Student: The target is a universal stress protein from Streptomyces mirabilis: MRAGELPEDERVPVVDGSPPSTAPYLPVVLGLDPDASADDLIGYAFGTAAVRSAPLHVVHPWTLPAGTLRPWRHRFPGTTVREHRVDGDPGPRLLEASARAGLLVVGRRTGRGPGRAARSLIRHAGCPVAVVPHD

The starting nanobody, numbered sequentially along its chain, is: QVQLQESGGGLVQAGGSLRLSCAASGRTSSIRAMGWFRQAPGKEREFVAAIGWRDDYTNYADSVKGRFTISRDNAKNTVYLQMNSLKPEDTAVYYCAAEARTRSGSYKNYWGQGTQVTVSS

The predicted pose of the binder on its target:
């Protein structure tokens, strides 16, 4: 399969990576790219954290508009949300966080496979990685 | 391709106020957001505030909410940081930052030289 393509339904998240080595209540970690406008990605991460009764940690660019997460915080008021603002590539922070996380959540463009950063996380993360399609 | 110049730093007593300015030049039409970071001696550079260049969104670090206000003047390509109720813990070099689109379509961060803010007790 070429990078950037999925063999089945490209709108279905794919969870990939090592078997869980951590308890299910450990944080869900969401990584947002600098160019992300990804309601599907954010919604998946919030919904998953809520189902797991786990905190949500969001690693995002310092320039993310403040209103981006607000509707989701309102929809999921029982979920503890921590924001980690970065001034560069979130990959290293996501990899570091994976050692103490229950799930990493990252995006891919619909119709394309995961990029190099996501593939590196799947291979090296200390927890499963969900790759969520978004437009 | 974007140059940033801060001004307005200085020495102020606790409880006082300062207003920082940051003028952008170069490819300013490519700017998406501007903001401020600060770095105290021996500490990592930390986020202070951000403002969207084409919208009204602002964002603040918890440590400065209610005391600092970021604003912009697009005609002057300038962002401002109004700092009120200053504390000794606010002592740092303050750096202006801009996120701007490159010709290749990716976004890049640009940094100013920094301006010293010293808050005495």
């Amino acid at each position: 399969m070429r990078a950037g393509e999925l063999p089945e339904d490209e709108r279905v998240p794919v969870v990939d990576g090592s078997p869980p080595s951590t308890a299910p209540y450990l944080p869900v970690v969401l990584g947002l790219d600098p160019d992300a406008s990804a309601d599907d990605l954010i919604g998946y991460a919030f919904g998953t954290a809520a189902v797991r009764s786990a905190p949500l940690h969001v690693v995002h660019p310092w320039t993310l508009p403040a209103g981006t997460l607000r509707p989701w915080r309102h929809r999921f008021p029982g979920t503890t949300v921590r924001e980690h603002r970065v001034d560069g590539d979130p990959g290293p922070r996501l990899l570091e966080a994976s050692a103490r996380a229950g799930l990493l959540v990252v995006g891919r463009r619909t119709g394309r496979g995961p990029g190099r950063a996501a593939r590196s996380l799947i291979r090296h993360a200390g927890c499963p990685v969900a790759v969520v399609p978004h437009d | 391709q974007v140059q940033l110049q801060e001004s307005g730093g200085g020495l102020v007593q606790a409880g006082g106020s300062l207003r920082l300015s940051c003028a952008a030049s170069g490819r300013t039409s490519s700017i998406r957001a501007m903001g401020w970071f600060r770095q105290a001696p021996g500490k990592e550079r930390e986020f202070v505030a951000a403002i969207g260049w084409r919208d009204d969104y602002t964002n603040y670090a918890d440590s400065v909410k209610g005391r600092f206000t970021i604003s912009r003047d697009n005609a002057k390509n300038t962002v401002y940081l109004q700092m009120n109720s200053l504390k000794p813990e606010d002592t740092a070099v303050y750096y202006c930052a801009a996120e701007a689109r490159t010709r290749s379509g990716s976004y890049k961060n640009y940094w100013g030289q920094g301006t010293q803010v010293t808050v005495s007790s």

Tutor: None of these binders has been made or tested, so all structures and outcomes are predictions.

Student: The binder's Glu99, in CDR3, hydrogen-bonds to and rests against target Thr63. Does glutamate 99 to arginine hurt binding?

Tutor: Yes, it hurts predicted binding. No reliable pose emerges, but a longer, positive side chain may fit poorly beside Thr63.

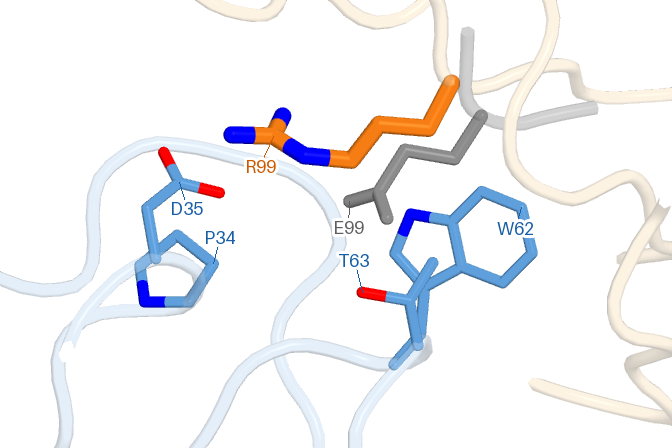
Glutamate 99 to arginine, with the old side chain gray, the new one orange, and target Pro34, Asp35, Trp62 and Thr63 blue. In every panel, a dashed line is a polar contact in that particular model; the text follows the consensus of the predictions, so the two can differ.

Student: Ala97 in CDR3 lies against target Trp62. Is alanine 97 to phenylalanine an improvement?

Tutor: No, it's a large predicted step backward, with no dependable pose. There is probably too little room for another ring beside the tryptophan.

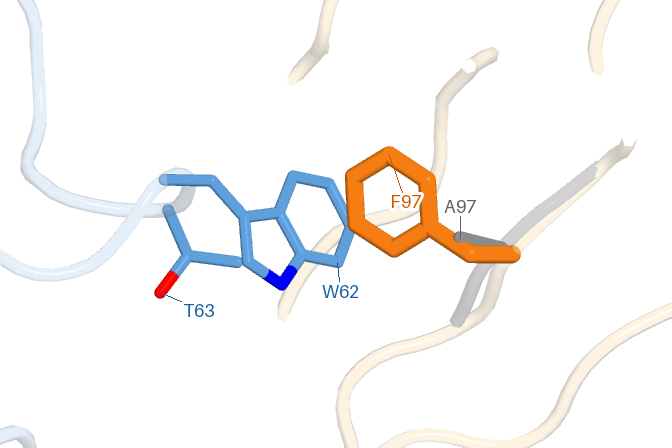
Alanine 97 to phenylalanine, overlaid on the earlier pose, with target Trp62 and Thr63.

Student: In CDR1, Arg32 hydrogen-bonds to target Pro34's backbone, and Gly35 grazes target Trp62. Where does arginine 32 to glutamine with glycine 35 to alanine land?

Tutor: Far below the running best, still the starting design, in the predictions. The binder's placement is uncertain, and either mutation could be responsible.

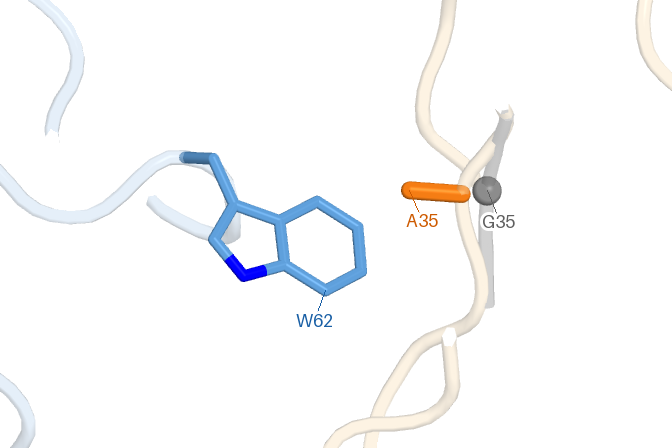
Glycine 35 to alanine, overlaid on the earlier pose, with target Trp62.

Student: Does arginine 32 to lysine with glutamate 99 to tyrosine hurt, given the old bonds to target Pro34 and Thr63?

Tutor: No, predicted binding is essentially unchanged. Both bonds go, as does binder Ala33's contact with Thr63, but Tyr99 lies against target Trp62 and Thr63, which may compensate. Neither mutation is kept.

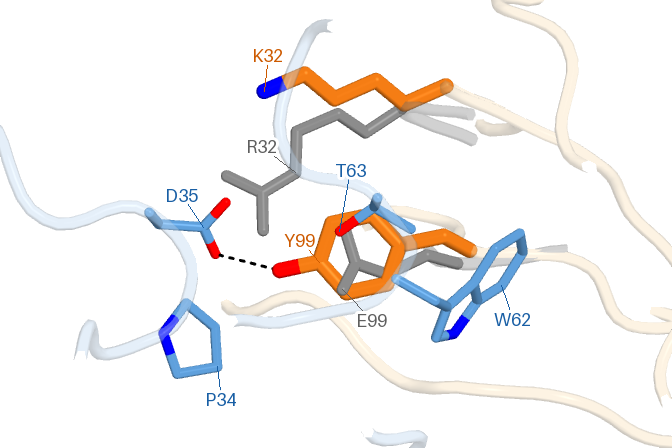
Arginine 32 to lysine and glutamate 99 to tyrosine, with target Pro34, Trp62 and Thr63.

Student: Ala50 in CDR2 touches target Trp62, while Asn109 in CDR3 hydrogen-bonds to Trp62 and target Asp87's backbone. Is alanine 50 to arginine with asparagine 109 to glutamine an improvement?

Tutor: No, it's a predicted step backward, without a trustworthy pose. Either longer side chain might crowd the tryptophan.

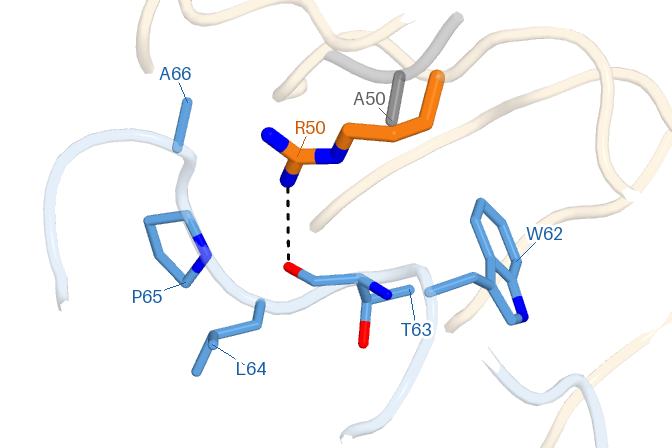
Alanine 50 to arginine, with target Trp62 through Ala66.

Student: Where does glutamate 99 to tyrosine with asparagine 109 to valine land, replacing hydrogen-bond partners of target Thr63, Trp62 and Asp87?

Tutor: Far below the running best, with no clear predicted pose. Tyr99 is tolerated alongside Lys32, so suspicion falls on valine, whose side chain cannot hydrogen-bond, though its effect isn't isolated.

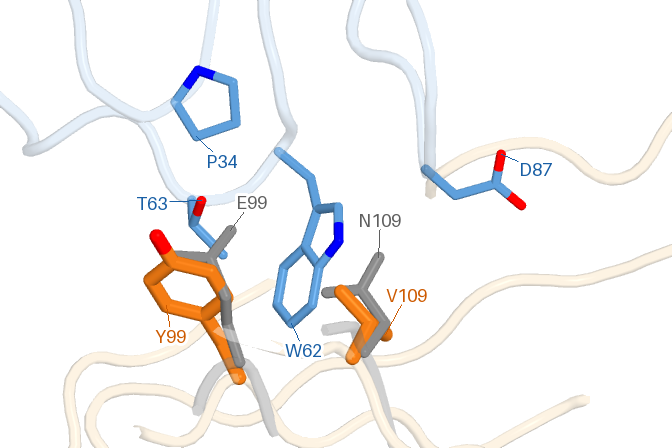
Glutamate 99 to tyrosine and asparagine 109 to valine, with target Trp62, Thr63 and Asp87.

Student: Asn59 in CDR2 hydrogen-bonds to target Arg85. Does asparagine 59 to glutamine hurt?

Tutor: No, modelled binding is about the same. The longer amide keeps the bond and adds packing against Arg85, to no evident benefit. The starting design stays.

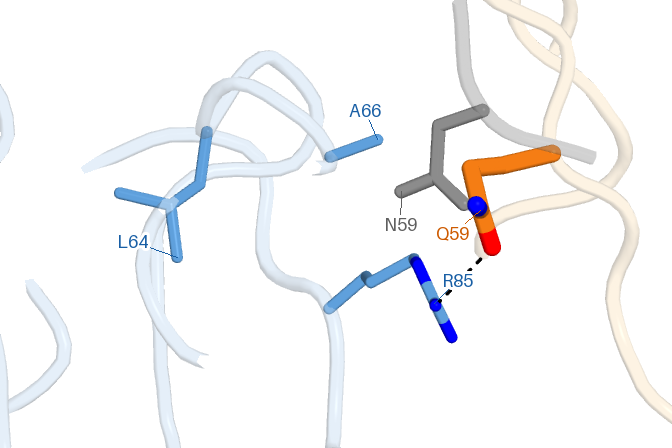
Asparagine 59 to glutamine, with target Leu64, Ala66 and Arg85.

Student: Tyr107 in CDR3 only brushes target Asp35. Is tyrosine 107 to tryptophan an improvement?

Tutor: Yes, a predicted improvement, and it becomes the running best. Trp107 hydrogen-bonds to Asp35, presumably because its ring NH is better placed than the tyrosine hydroxyl.

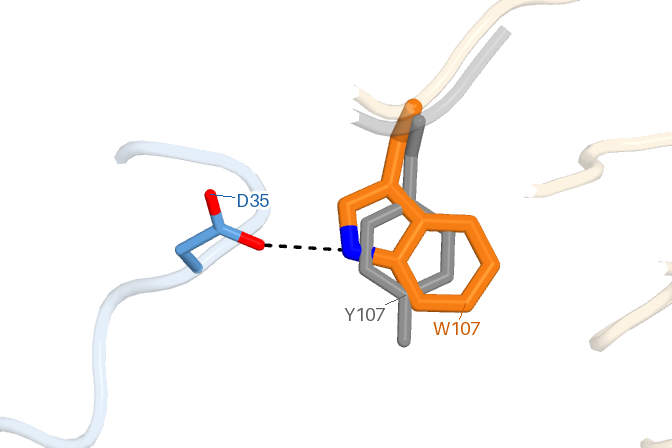
Tyrosine 107 to tryptophan, with target Asp35.

Student: Binder Arg32 now just skims target Pro34, and Ala97 still meets target Trp62. Where does arginine 32 to valine with alanine 97 to lysine land?

Tutor: Far below the new running best in predicted binding, and without a settled pose. Lysine may force bulk and charge against the tryptophan, but losing the arginine could matter too.

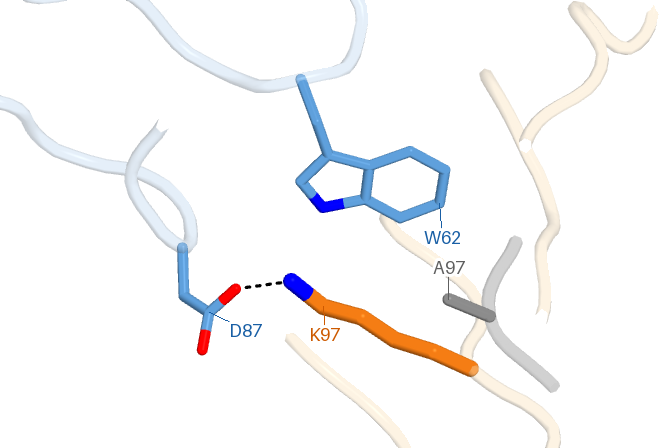
Alanine 97 to lysine, with target Trp62 and Asp87.

Student: Does arginine 32 to tyrosine alone, at that light contact with target Pro34, hurt?

Tutor: Yes, it hurts predicted binding badly, leaving no reliable pose. So faint a contact doesn't explain the loss. Perhaps the charge matters, or the ring fits poorly.

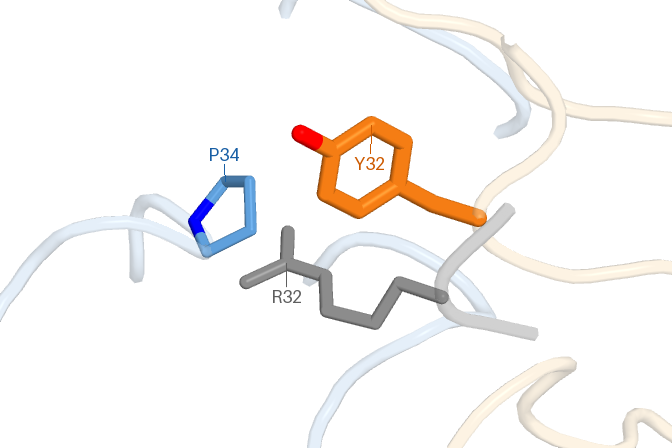
Arginine 32 to tyrosine, with target Pro34.

Student: Binder Glu99 still bonds to and touches target Thr63. Is glutamate 99 to glutamine an improvement?

Tutor: No, it's predicted to be on par, and isn't kept. Glutamine makes the same contacts, suggesting that the negative charge is dispensable.

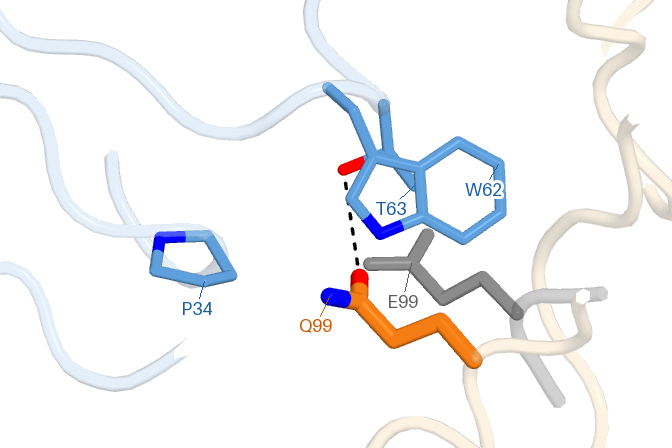
Glutamate 99 to glutamine, with target Pro34, Trp62 and Thr63.

Student: Where does glutamate 99 to alanine with tryptophan 107 to tyrosine land? The old residues bond to target Thr63 and Asp35, respectively.

Tutor: Below the running best, as modelled. Both bonds vanish and binder Ala33 leaves Thr63, while Ala99 meets target Trp62 and binder Tyr57 reaches target Ala66. Undoing the helpful tryptophan could explain the drop, so alanine's share is unclear.

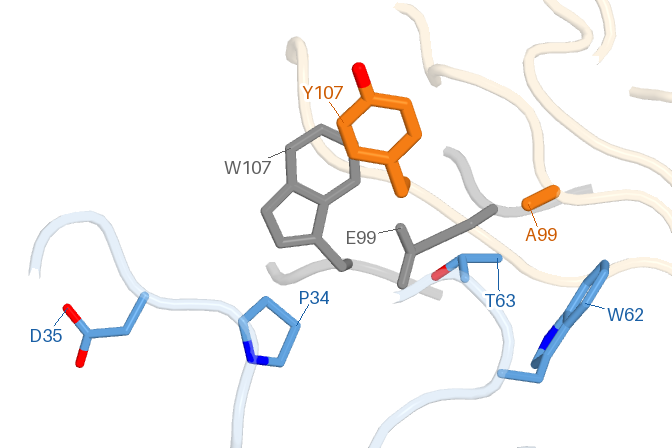
Glutamate 99 to alanine and tryptophan 107 to tyrosine, with target Asp35, Trp62 and Thr63.

Student: Binder Ala50 sits against target Trp62. Does alanine 50 to valine hurt?

Tutor: No, it helps predicted binding and is carried forward. Val50 touches target Thr63 as well as Trp62. That extra packing seems to outweigh the loss of binder Asn59's bond to target Arg85.

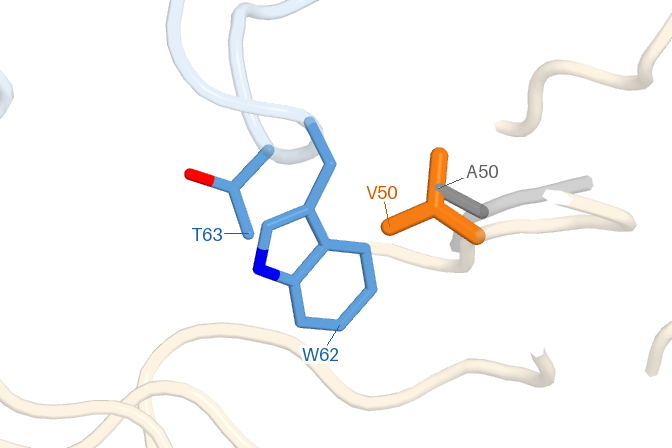
Alanine 50 to valine, with target Trp62 and Thr63.

Student: With Val50 in place, is alanine 97 to phenylalanine, still beside target Trp62, an improvement?

Tutor: No, it's again a large predicted step backward, with no convincing pose. The space appears tight in this background too.

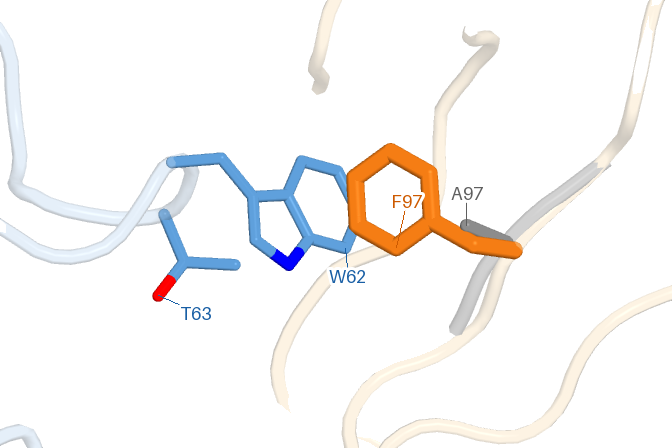
Alanine 97 to phenylalanine, overlaid on the earlier pose, with target Trp62 and Thr63.

Student: Binder Val50 contacts target Trp62 and Thr63, while Tyr57 in CDR2 bonds to Thr63's backbone and leans on target Pro65. Where does valine 50 to alanine with tyrosine 57 to phenylalanine land?

Tutor: Above the running best in the predictions, so it takes over. Ala50 keeps only Trp62, and Phe57 lies against Thr63 and Pro65. Binder Asn59 gains bonds to the backbone of target Trp62 and Leu64 and touches Pro65, while binder Asn109 loses packing against Trp62. Only Phe57 separates this design from the earlier one with Trp107 alone, so removing the hydroxyl appears useful, perhaps letting CDR2 settle against the target's loop.

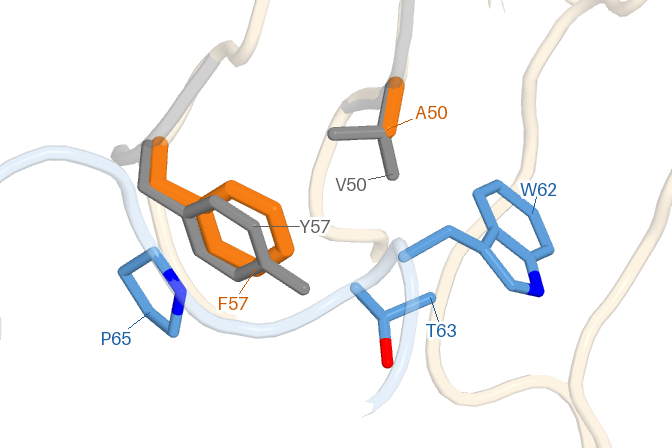
Valine 50 to alanine and tyrosine 57 to phenylalanine, the old binder overlaid on the new pose, with target Trp62, Thr63 and Pro65.

Student: Binder Glu99 now touches target Pro34 besides packing against and bonding to Thr63. Does glutamate 99 to arginine hurt here?

Tutor: Yes, predicted binding suffers greatly. Arg99 still touches Thr63 but loses the bond and Pro34. Binder Trp107 also leaves Pro34, and Asn59 leaves target Pro65. Since the design with Lys32 and Tyr99 manages without that bond, arginine's charge or shape is the likelier problem.

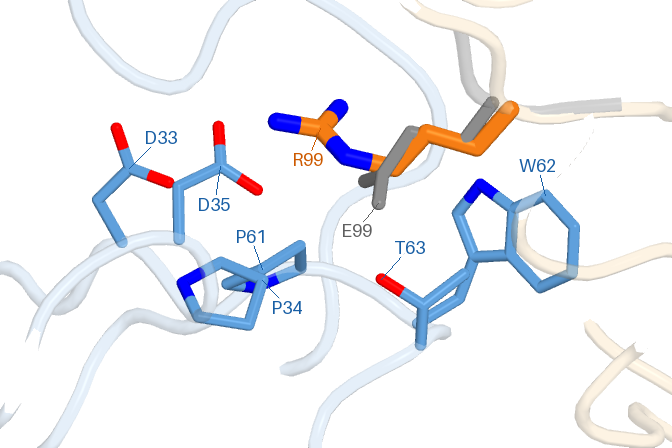
Glutamate 99 to arginine, with target Pro34, Asp35, Trp62 and Thr63.

Student: Binder Arg32 again bonds to target Pro34's backbone, and Ala50 rests on target Trp62. Is arginine 32 to serine with alanine 50 to glycine an improvement?

Tutor: No, it's a big predicted step backward. Ser32 makes no lasting contact, and Gly50 hardly reaches Trp62. Losing either the arginine or the methyl group could contribute.

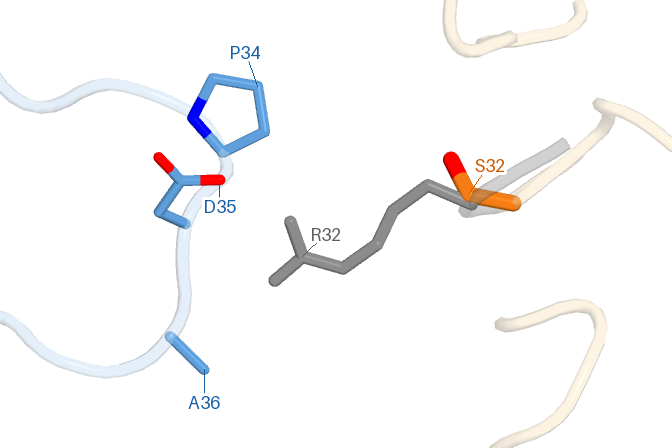
Arginine 32 to serine, with target Pro34, Asp35 and Ala36.

Student: Binder Gly35 lightly touches target Trp62. Where does glycine 35 to aspartate land?

Tutor: Far below the running best, by prediction. There is no dependable pose, but a carboxylate here would probably be cramped and cut off from water beside the tryptophan.

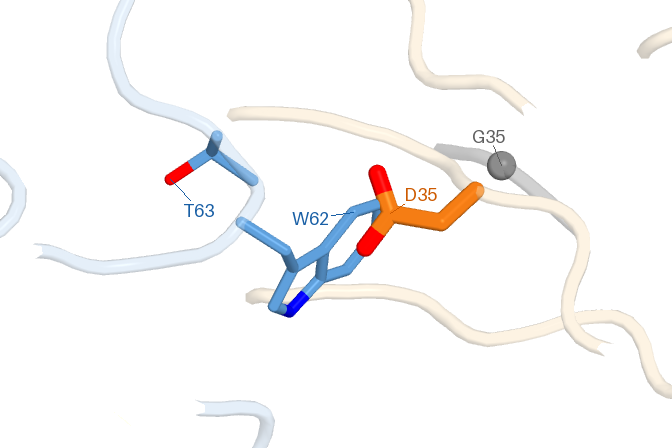
Glycine 35 to aspartate, overlaid on the earlier pose, with target Trp62 and Thr63.

Student: Which design is best overall?

Tutor: The one carrying tyrosine 57 to phenylalanine and tyrosine 107 to tryptophan, predicted to be far better than the start, with a confidently modelled interface: QVQLQESGGGLVQAGGSLRLSCAASGRTSSIRAMGWFRQAPGKEREFVAAIGWRDDFTNYADSVKGRFTISRDNAKNTVYLQMNSLKPEDTAVYYCAAEARTRSGSWKNYWGQGTQVTVSS

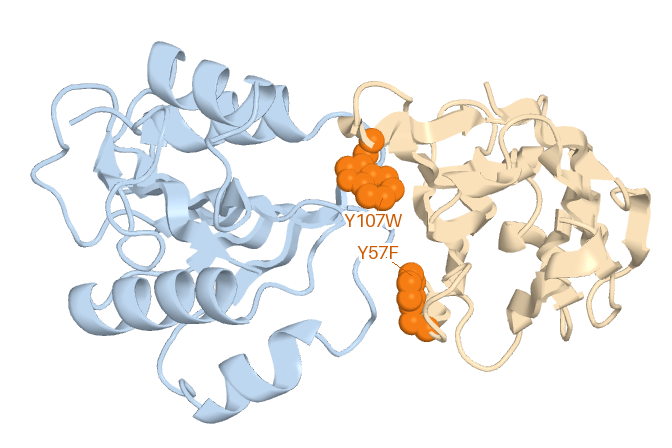
The final complex, with the target pale blue, the binder pale orange and the side chains that differ from the start as orange spheres.

Student: What does this target want from a binder?

Tutor: The predictions favor a snug pocket for target Trp62, formed by the binder's aromatic Phe37 and Phe47, small Gly35 and Ala97, alanine or valine at 50, and a hydrogen bond from Asn109. Along target Thr63 to Ala66, they favor a nonpolar ring at 57 and backbone bonds from Asn59, with glutamate or glutamine at 99 bonding to Thr63.

In the best design, binder Trp107 packs against target Pro34 and Asp35, so its benefit may not depend on the earlier hydrogen bond. Binder Arg45 and Arg101 form salt bridges with target Asp87 and Asp35, respectively, though no mutation probes them.

The predictions also favor keeping a positive residue at binder position 32, and avoiding arginine at 99, bulk at 97 and aspartate at 35.